Q: The target is an archaeal Sm domain-containing protein, with the sequence MERRNYQQGRPNRPIDYLKNSINKVILIKVKRNRLFRGMLMGFDEHLNLYLEGTSQLFEYMDEDGAIKEEHEDLGNIVVRGDNVIFVNLH

The starting minibinder is SNFYNAPFFFLYLKLYALVESLGEKIKELSAEEMLNEFKELMEKNKEDYGIEEEAEEAIEEVREEGGDDPEAMIEAIDEYAEEVAAQ

Computed backbone of the complex, before any changes:
Amino acid sequence: MERRNYQQGRPNRPIDYLKNSINKVILIKVKRNRLFRGMLMGFDEHLNLYLEGTSQLFEYMDEDGAIKEEHEDLGNIVVRGDNVIFVNLH
Amino acid sequence: SNFYNAPFFFLYLKLYALVESLGEKIKELSAEEMLNEFKELMEKNKEDYGIEEEAEEAIEEVREEGGDDPEAMIEAIDEYAEEVAAQ
Repeated sequence: MERRNYQQGRPNRPIDYLKNSINKVILIKVKRNRLFRGMLMGFDEHLNLYLEGTSQLFEYMDEDGAIKEEHEDLGNIVVRGDNVIFVNLH
Repeated sequence: SNFYNAPFFFLYLKLYALVESLGEKIKELSAEEMLNEFKELMEKNKEDYGIEEEAEEAIEEVREEGGDDPEAMIEAIDEYAEEVAAQ
């Protein structure tokens, strides 16, 4: 049995999970059903997320009825924390 | 599955940030002002998280628990945040 430190590789506070994702690619869902994928470079006390290499992802149906994913490159952006609904962290 | 990918993880982060902010401003804000910040956060988020009725109940519970004491108000909001984290 791991003693007091068997959670040693895990963050102690929920905010630490976000901090440990800095310099990693994350997926975020924001209001109006928009989905962004980009590298998390940092965040502030308002949970504004600073992303680099960011794409907005779209789904559409092609002429054969298959669901396809397209994306639009947005580059380096800031996403307001109050618009973020959930994140998928690495 | 991990807590950080749970459906309410980011709502909890928003509440956590609010509690920290209120604690830093404890000598500057009245309990009513703190409650209003909590209400605004819940109003902005209730539809996106599907918690419209819970948000109304949470606002009333926090109002009752916090009263007009800033320390009690922060603690009431923090208790709600921990309930969100437990989901």

A: Every structure and binding effect here is predicted by computation, not measured.

Q: Does the first change, Y16W, damage the interface?

A: No, it is predicted to benefit binding. In the binder's first helix, Tyr16 rests against the target's Ile15, while Trp16 also covers Arg13 and Pro14. The larger ring probably buries more surface. The target's Leu47 also trades contact with binder Ala17 for Leu13. Trp16 is kept.

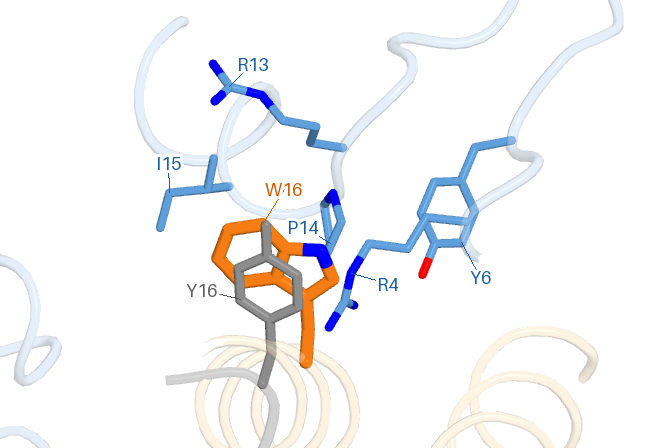
Y16W near target Arg13, Pro14 and Ile15, with the old side chain gray, the new one orange and target residues blue. Dashes in these pictures mark polar contacts in a single prediction; the text counts only contacts that most of the models share.

Q: Is A17V, next door, an improvement?

A: Yes, a predicted improvement. Binder Ala17 now only grazes the target's Leu47, whereas valine sits against it. The extra methyl groups plausibly fill a gap beside this hydrophobic side chain. Val17 is carried forward.

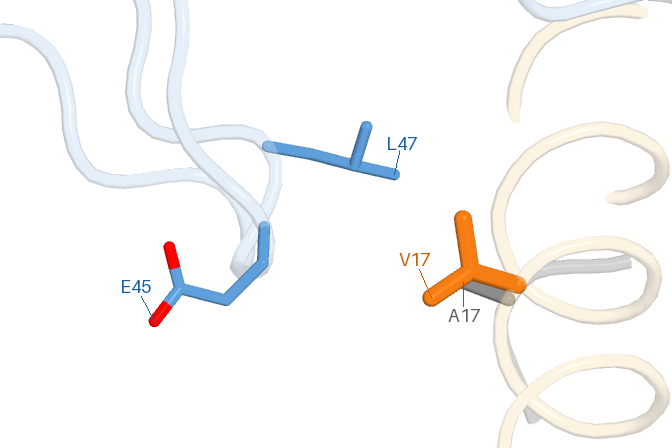
A17V beside target Glu45 and Leu47.

Q: Could Y4E, G23I and E24K together cost the binder some grip?

A: No, the modelled grip tightens. In the binder's opening loop, Glu4 touches target Tyr17 and Leu89, as Tyr4 does. In the first helix, Ile23 reaches target Tyr6, which glycine does not, while position 24 stays off the target. Binder Phe9 also gains target Tyr17, and Trp16 lies against target Arg10 and forms a backbone hydrogen bond to it. The broader contact may explain the gain, but no single change can take the credit. All three join the best design so far.

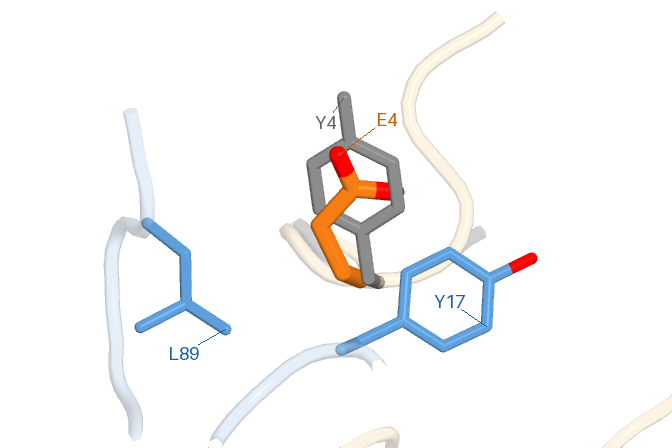
Y4E near target Tyr17 and Leu89, with the old binder laid onto the new pose.

Q: Which way does binding move with F10M, I26P and D69F?

A: Sharply downward in the prediction, with no reliable bound arrangement. Binder Phe10 normally covers the target's hydrophobic Leu47, Val84 and Val87; Ile26 and Asp69 make no lasting contact. Flexible methionine may fill that patch poorly, or proline may disrupt the first helix, but this step cannot separate the causes. The changes are dropped.

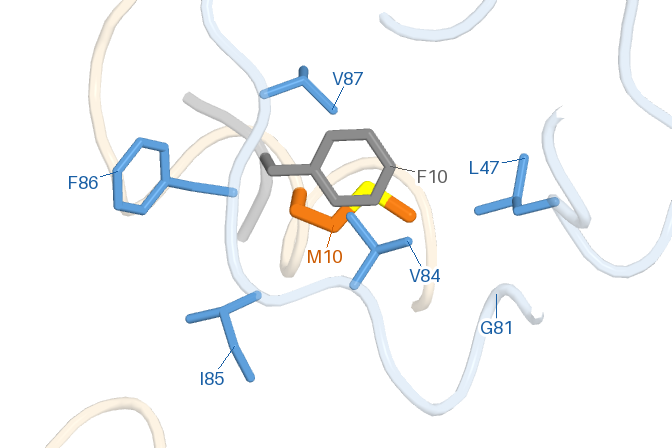
F10M near target Leu47, Val84 and Val87.

Q: Does D48N harm the interface?

A: No, predicted binding holds. Asp48, in the binder's second helix, forms a salt bridge with target Lys31 and touches Ile85. Neutral asparagine still touches both, though the bridge goes, as does binder Lys44's backbone hydrogen bond to Lys31. The charge seems dispensable, but without a gain Asp48 stays.

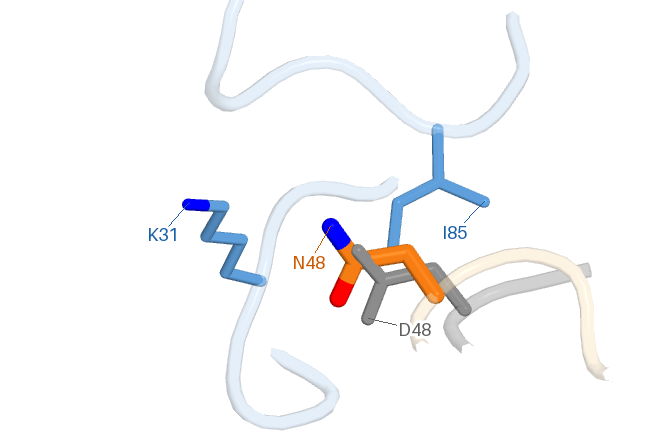
D48N beside target Lys31 and Ile85.

Q: Does W16N improve binding?

A: No, it is a large predicted regression. Binder Trp16 spans target Arg10, Arg13, Pro14 and Ile15, and hydrogen-bonds to Arg10 and the Asn12 backbone. Small, polar asparagine holds none of them. Binder Val19 and Glu20 also lose Arg10, and Ile23 loses Tyr6, while Glu71 and Ile74 pick up target Met1. Tryptophan stays, apparently supporting its neighbours' contacts too.

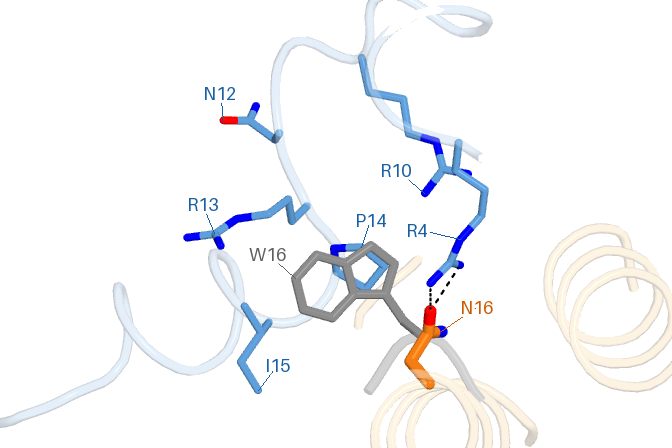
W16N near target Arg10, Asn12, Arg13, Pro14 and Ile15.

Q: Could W16Y loosen the grip?

A: Yes, the predicted grip loosens greatly, and no placement is trustworthy. Tyrosine is aromatic but smaller, and may not reproduce tryptophan's coverage and hydrogen bonding. Still, the starting design docks with Tyr16, so the contacts do not explain a fall this steep. Trp16 remains.

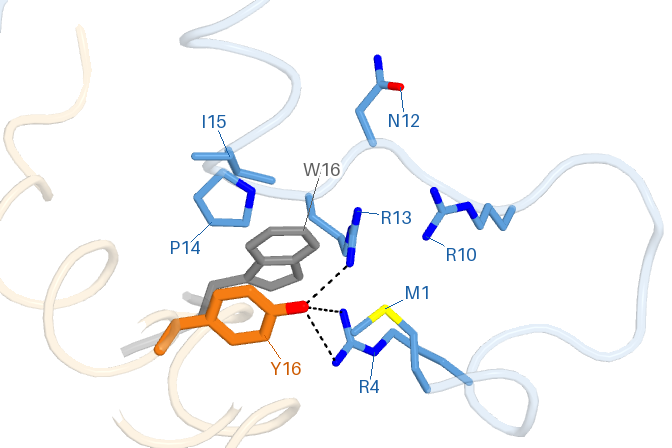
W16Y near target Arg10, Asn12, Arg13, Pro14 and Ile15.

Q: Where does binding go with V19L, E20Y and E75K?

A: Far down, by prediction, leaving the docking uncertain. In the best design so far, binder Val19 touches target Arg10 and Glu20 forms a salt bridge with it, while Glu75, in the fourth helix, brushes target Arg4 and Tyr6. Removing acids and adding lysine near these arginines may be unfavorable, though the changes are not tested separately. None is kept.

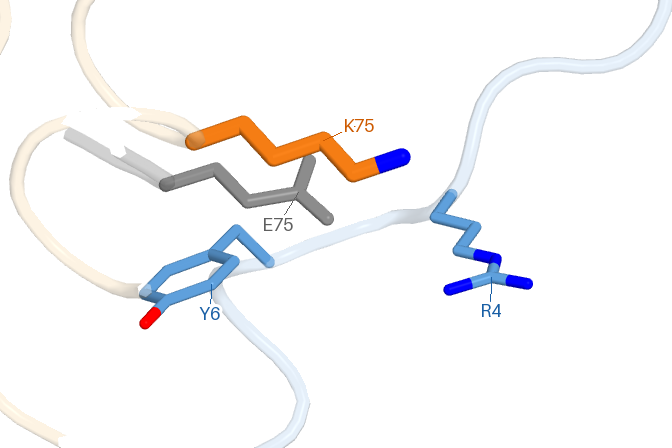
E75K near target Arg4 and Tyr6, with the variant laid onto the earlier pose.

Q: Do W16D, I23E and I26E damage the interface?

A: Yes, binding is expected to suffer badly. The binder shifts. Its Asp16 touches target Pro14 and pairs with Arg3, Arg4 and Arg13; Glu23 pairs with Arg3 in place of the Tyr6 contact; and Glu26 grazes Met1. Binder Glu20 swaps Arg10 for Arg13, Val19 loses Arg10, and Lys44 loses Lys31. The new salt bridges apparently cannot replace the lost packing, and the set is discarded.

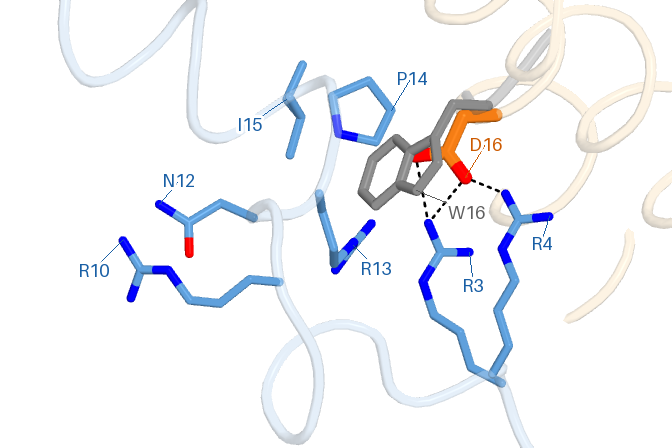
W16D among target Arg3, Arg4, Arg13 and Pro14.

Q: Are W16L, I23Q and D48Y an improvement?

A: No, the prediction is much worse. Binder Leu16 keeps only target Pro14, Gln23 loses Tyr6, and Tyr48 touches Lys31 and Ile85 without a salt bridge. Binder Phe3 gains Pro14, but Leu13 loses Leu47, and Val19 and Glu20 lose Arg10. This fits the other tryptophan replacements, although the accompanying changes may contribute. None carries forward.

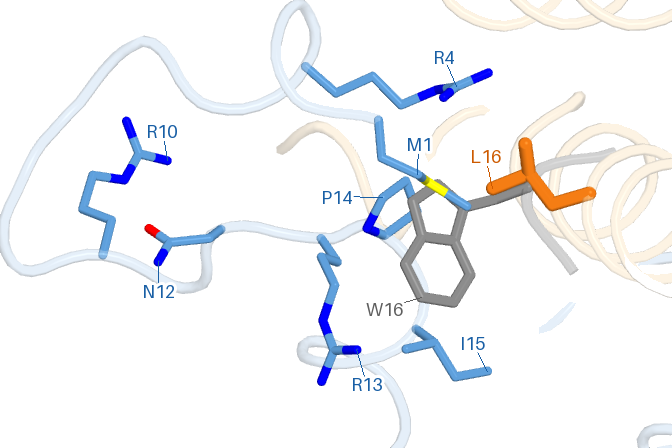
W16L near target Arg10, Arg13, Pro14 and Ile15.

Q: Could Y12H, D48Y and D69A cost some grip?

A: Yes, a great deal in the model, which finds no convincing complex. Binder Tyr12 ordinarily lies on target Pro14, and a smaller, more polar histidine may cover it less well. Tyr48 also removes the acid facing target Lys31, while position 69 starts without a steady contact. The cause is unresolved, and all are dropped.

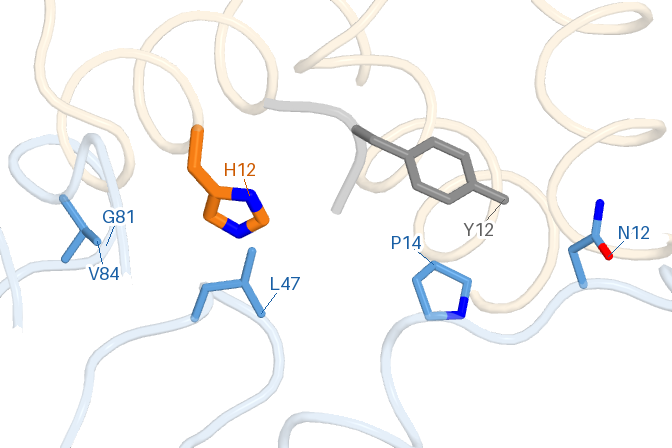
Y12H near target Asn12 and Pro14, with the variant laid onto the earlier pose.

Q: Which direction does binding take with E4R, Y49A and E82H?

A: Steeply downward, as predicted binding goes, with no dependable docking. Binder Glu4 normally touches target Tyr17 and Leu89, and Glu82 hydrogen-bonds to Asn12. Binder Tyr49 lies on target Ile85 and hydrogen-bonds to its backbone, a role alanine's methyl cannot fill. That loss is a plausible cause, but it is not isolated. The set is rejected.

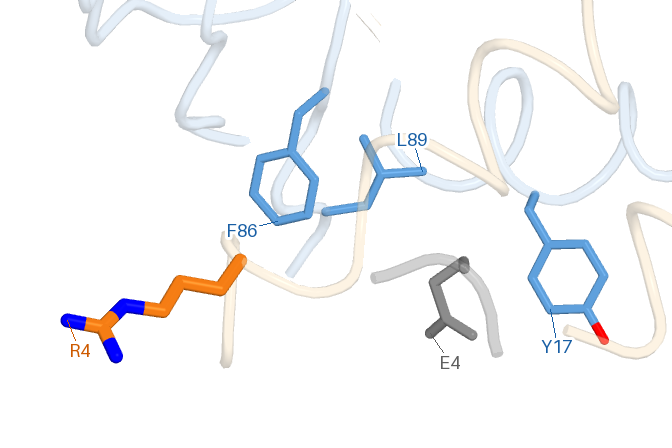
E4R near target Tyr17, Phe86 and Leu89, with the variant laid onto the earlier pose.

Q: Does E71L hurt the interface?

A: No, binding is predicted to hold. In the binder's fourth helix, Glu71 only skims target Arg4. Leucine rests on target Tyr6, as binder Glu75 now does too. Extra contact at this edge seems to add little, so Glu71 stays.

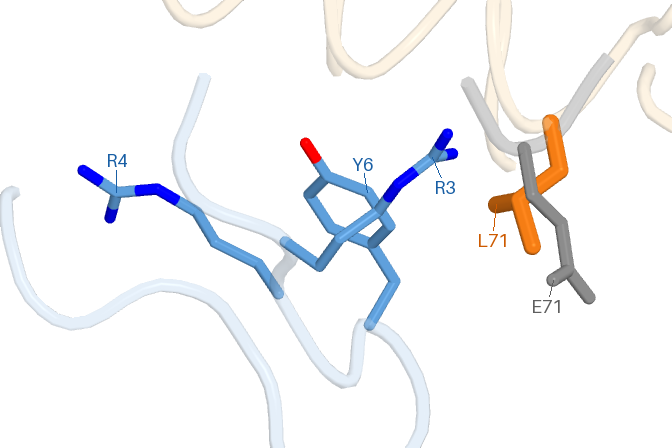
E71L near target Arg3, Arg4 and Tyr6.

Q: Is L13Y an improvement?

A: No, a severe predicted regression, with the binder's placement in doubt. Binder Leu13 nestles among target Pro14, Ile15 and Leu47. Tyrosine's rigid ring and hydroxyl may fit this nonpolar space poorly. Leucine is retained.

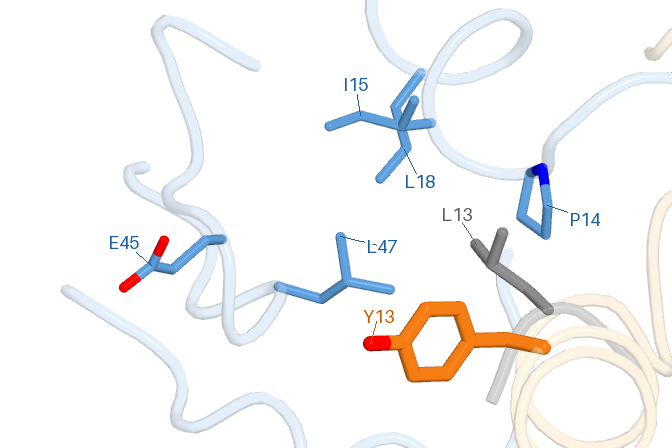
L13Y near target Pro14, Ile15, Leu18 and Leu47.

Q: Could K27D weaken the grip?

A: No, the modelled grip stays about as before. Lys27, in the binder's first helix, has no stable partner on the target, while aspartate forms a salt bridge with target Arg3. A charge pair so near the target's chain end may be too mobile to matter. It is not adopted.

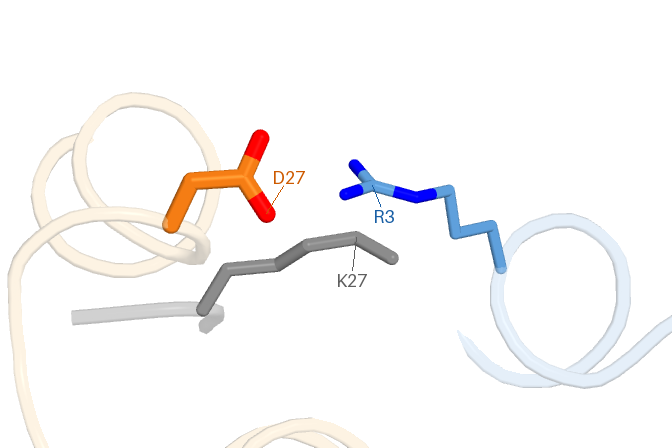
K27D beside target Arg3.

Q: How does binding move with L13Q?

A: Far downward in the prediction, with no credible bound position. Glutamine is close to leucine in size but would bring a polar amide against target Pro14, Ile15 and Leu47. Together with the tyrosine result, this suggests the site needs a compact, nonpolar side chain. Binder Leu13 stays.

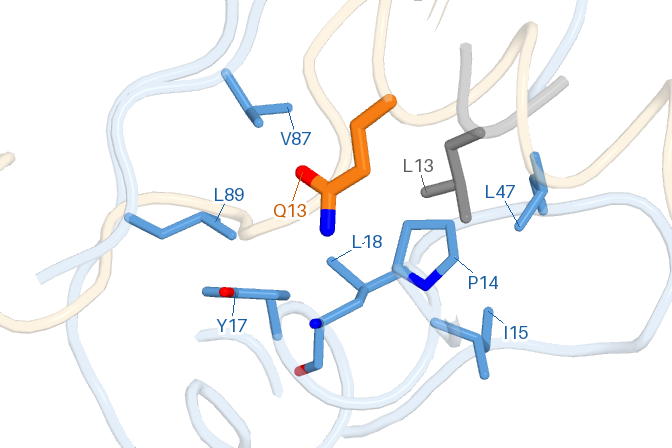
L13Q near target Pro14, Ile15 and Leu47, with the variant laid onto the earlier pose.

Q: Does I74R damage the interface?

A: No, predicted binding is roughly unchanged. Ile74, in the binder's fourth helix, touches target Tyr6, whereas arginine just brushes Met1. Binder Trp16 loses Arg10 and Asn12 but gains Arg3, which also pairs with binder Glu20. The target's N-terminal stretch seems able to offer alternative contacts. Ile74 is kept.

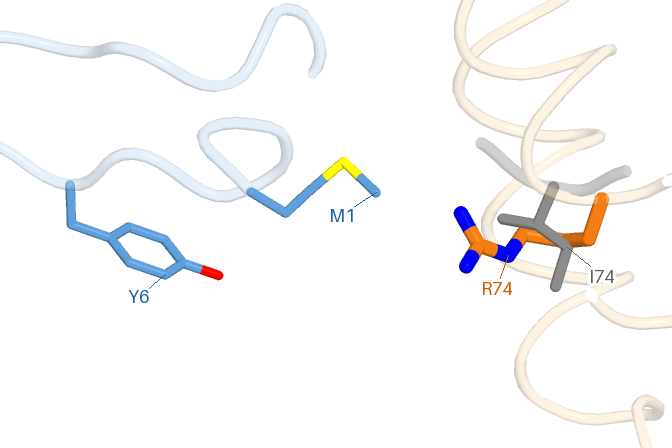
I74R near target Met1 and Tyr6.

Q: Does E71Q improve binding?

A: No, the prediction is neither better nor worse. Binder Glu71's faint contact with target Arg4 gives way to equally faint ones with Arg3 and Tyr6. As with leucine, this position appears to matter little, and the change is not kept.

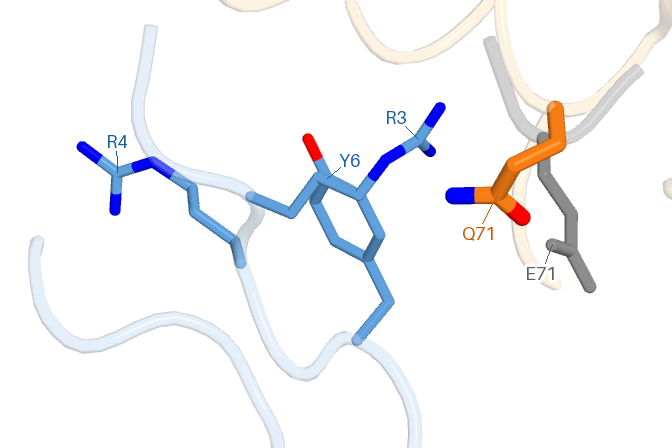
E71Q near target Arg3, Arg4 and Tyr6.

Q: Which design is best overall?

A: The one from the third step, carrying Y4E, Y16W, A17V, G23I and E24K. It is predicted to bind far better than the start, with a confidently modelled interface. Its sequence is SNFENAPFFFLYLKLWVLVESLIKKIKELSAEEMLNEFKELMEKNKEDYGIEEEAEEAIEEVREEGGDDPEAMIEAIDEYAEEVAAQ

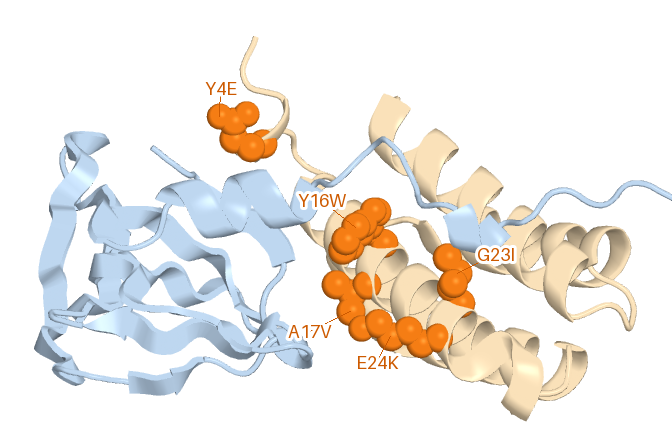
The final complex, with the target pale blue, the binder pale orange and side chains that differ from the start as orange spheres.

Q: What does this target want from a binder?

A: The predictions favor a hydrophobic face on the binder's first helix. The clearest preferences are tryptophan at 16 across the target's Arg10 to Ile15 stretch, leucine at 13 against Pro14, Ile15 and Leu47, and valine over alanine at 17 beside Leu47.

Other contacts look worth preserving, though none is tested alone. Binder Phe9, Phe10 and Tyr12 cover the target surface formed by Pro14, Tyr17, Leu47, Val84 and Val87. Binder Asn5, Lys14 and Tyr49 hydrogen-bond to the target backbone at Leu89, Val84 and Ile85, respectively. Binder Val19, Glu20 and Asp78 meet target Arg10, and Ile23 meets Tyr6.

Binder positions 27, 48, 71 and 74 tolerate the single changes tried, without predicted gain. The predictions argue against shrinking Trp16, putting a bulky or polar residue at 13, or trading hydrophobic packing for salt bridges to the target's N-terminal arginines.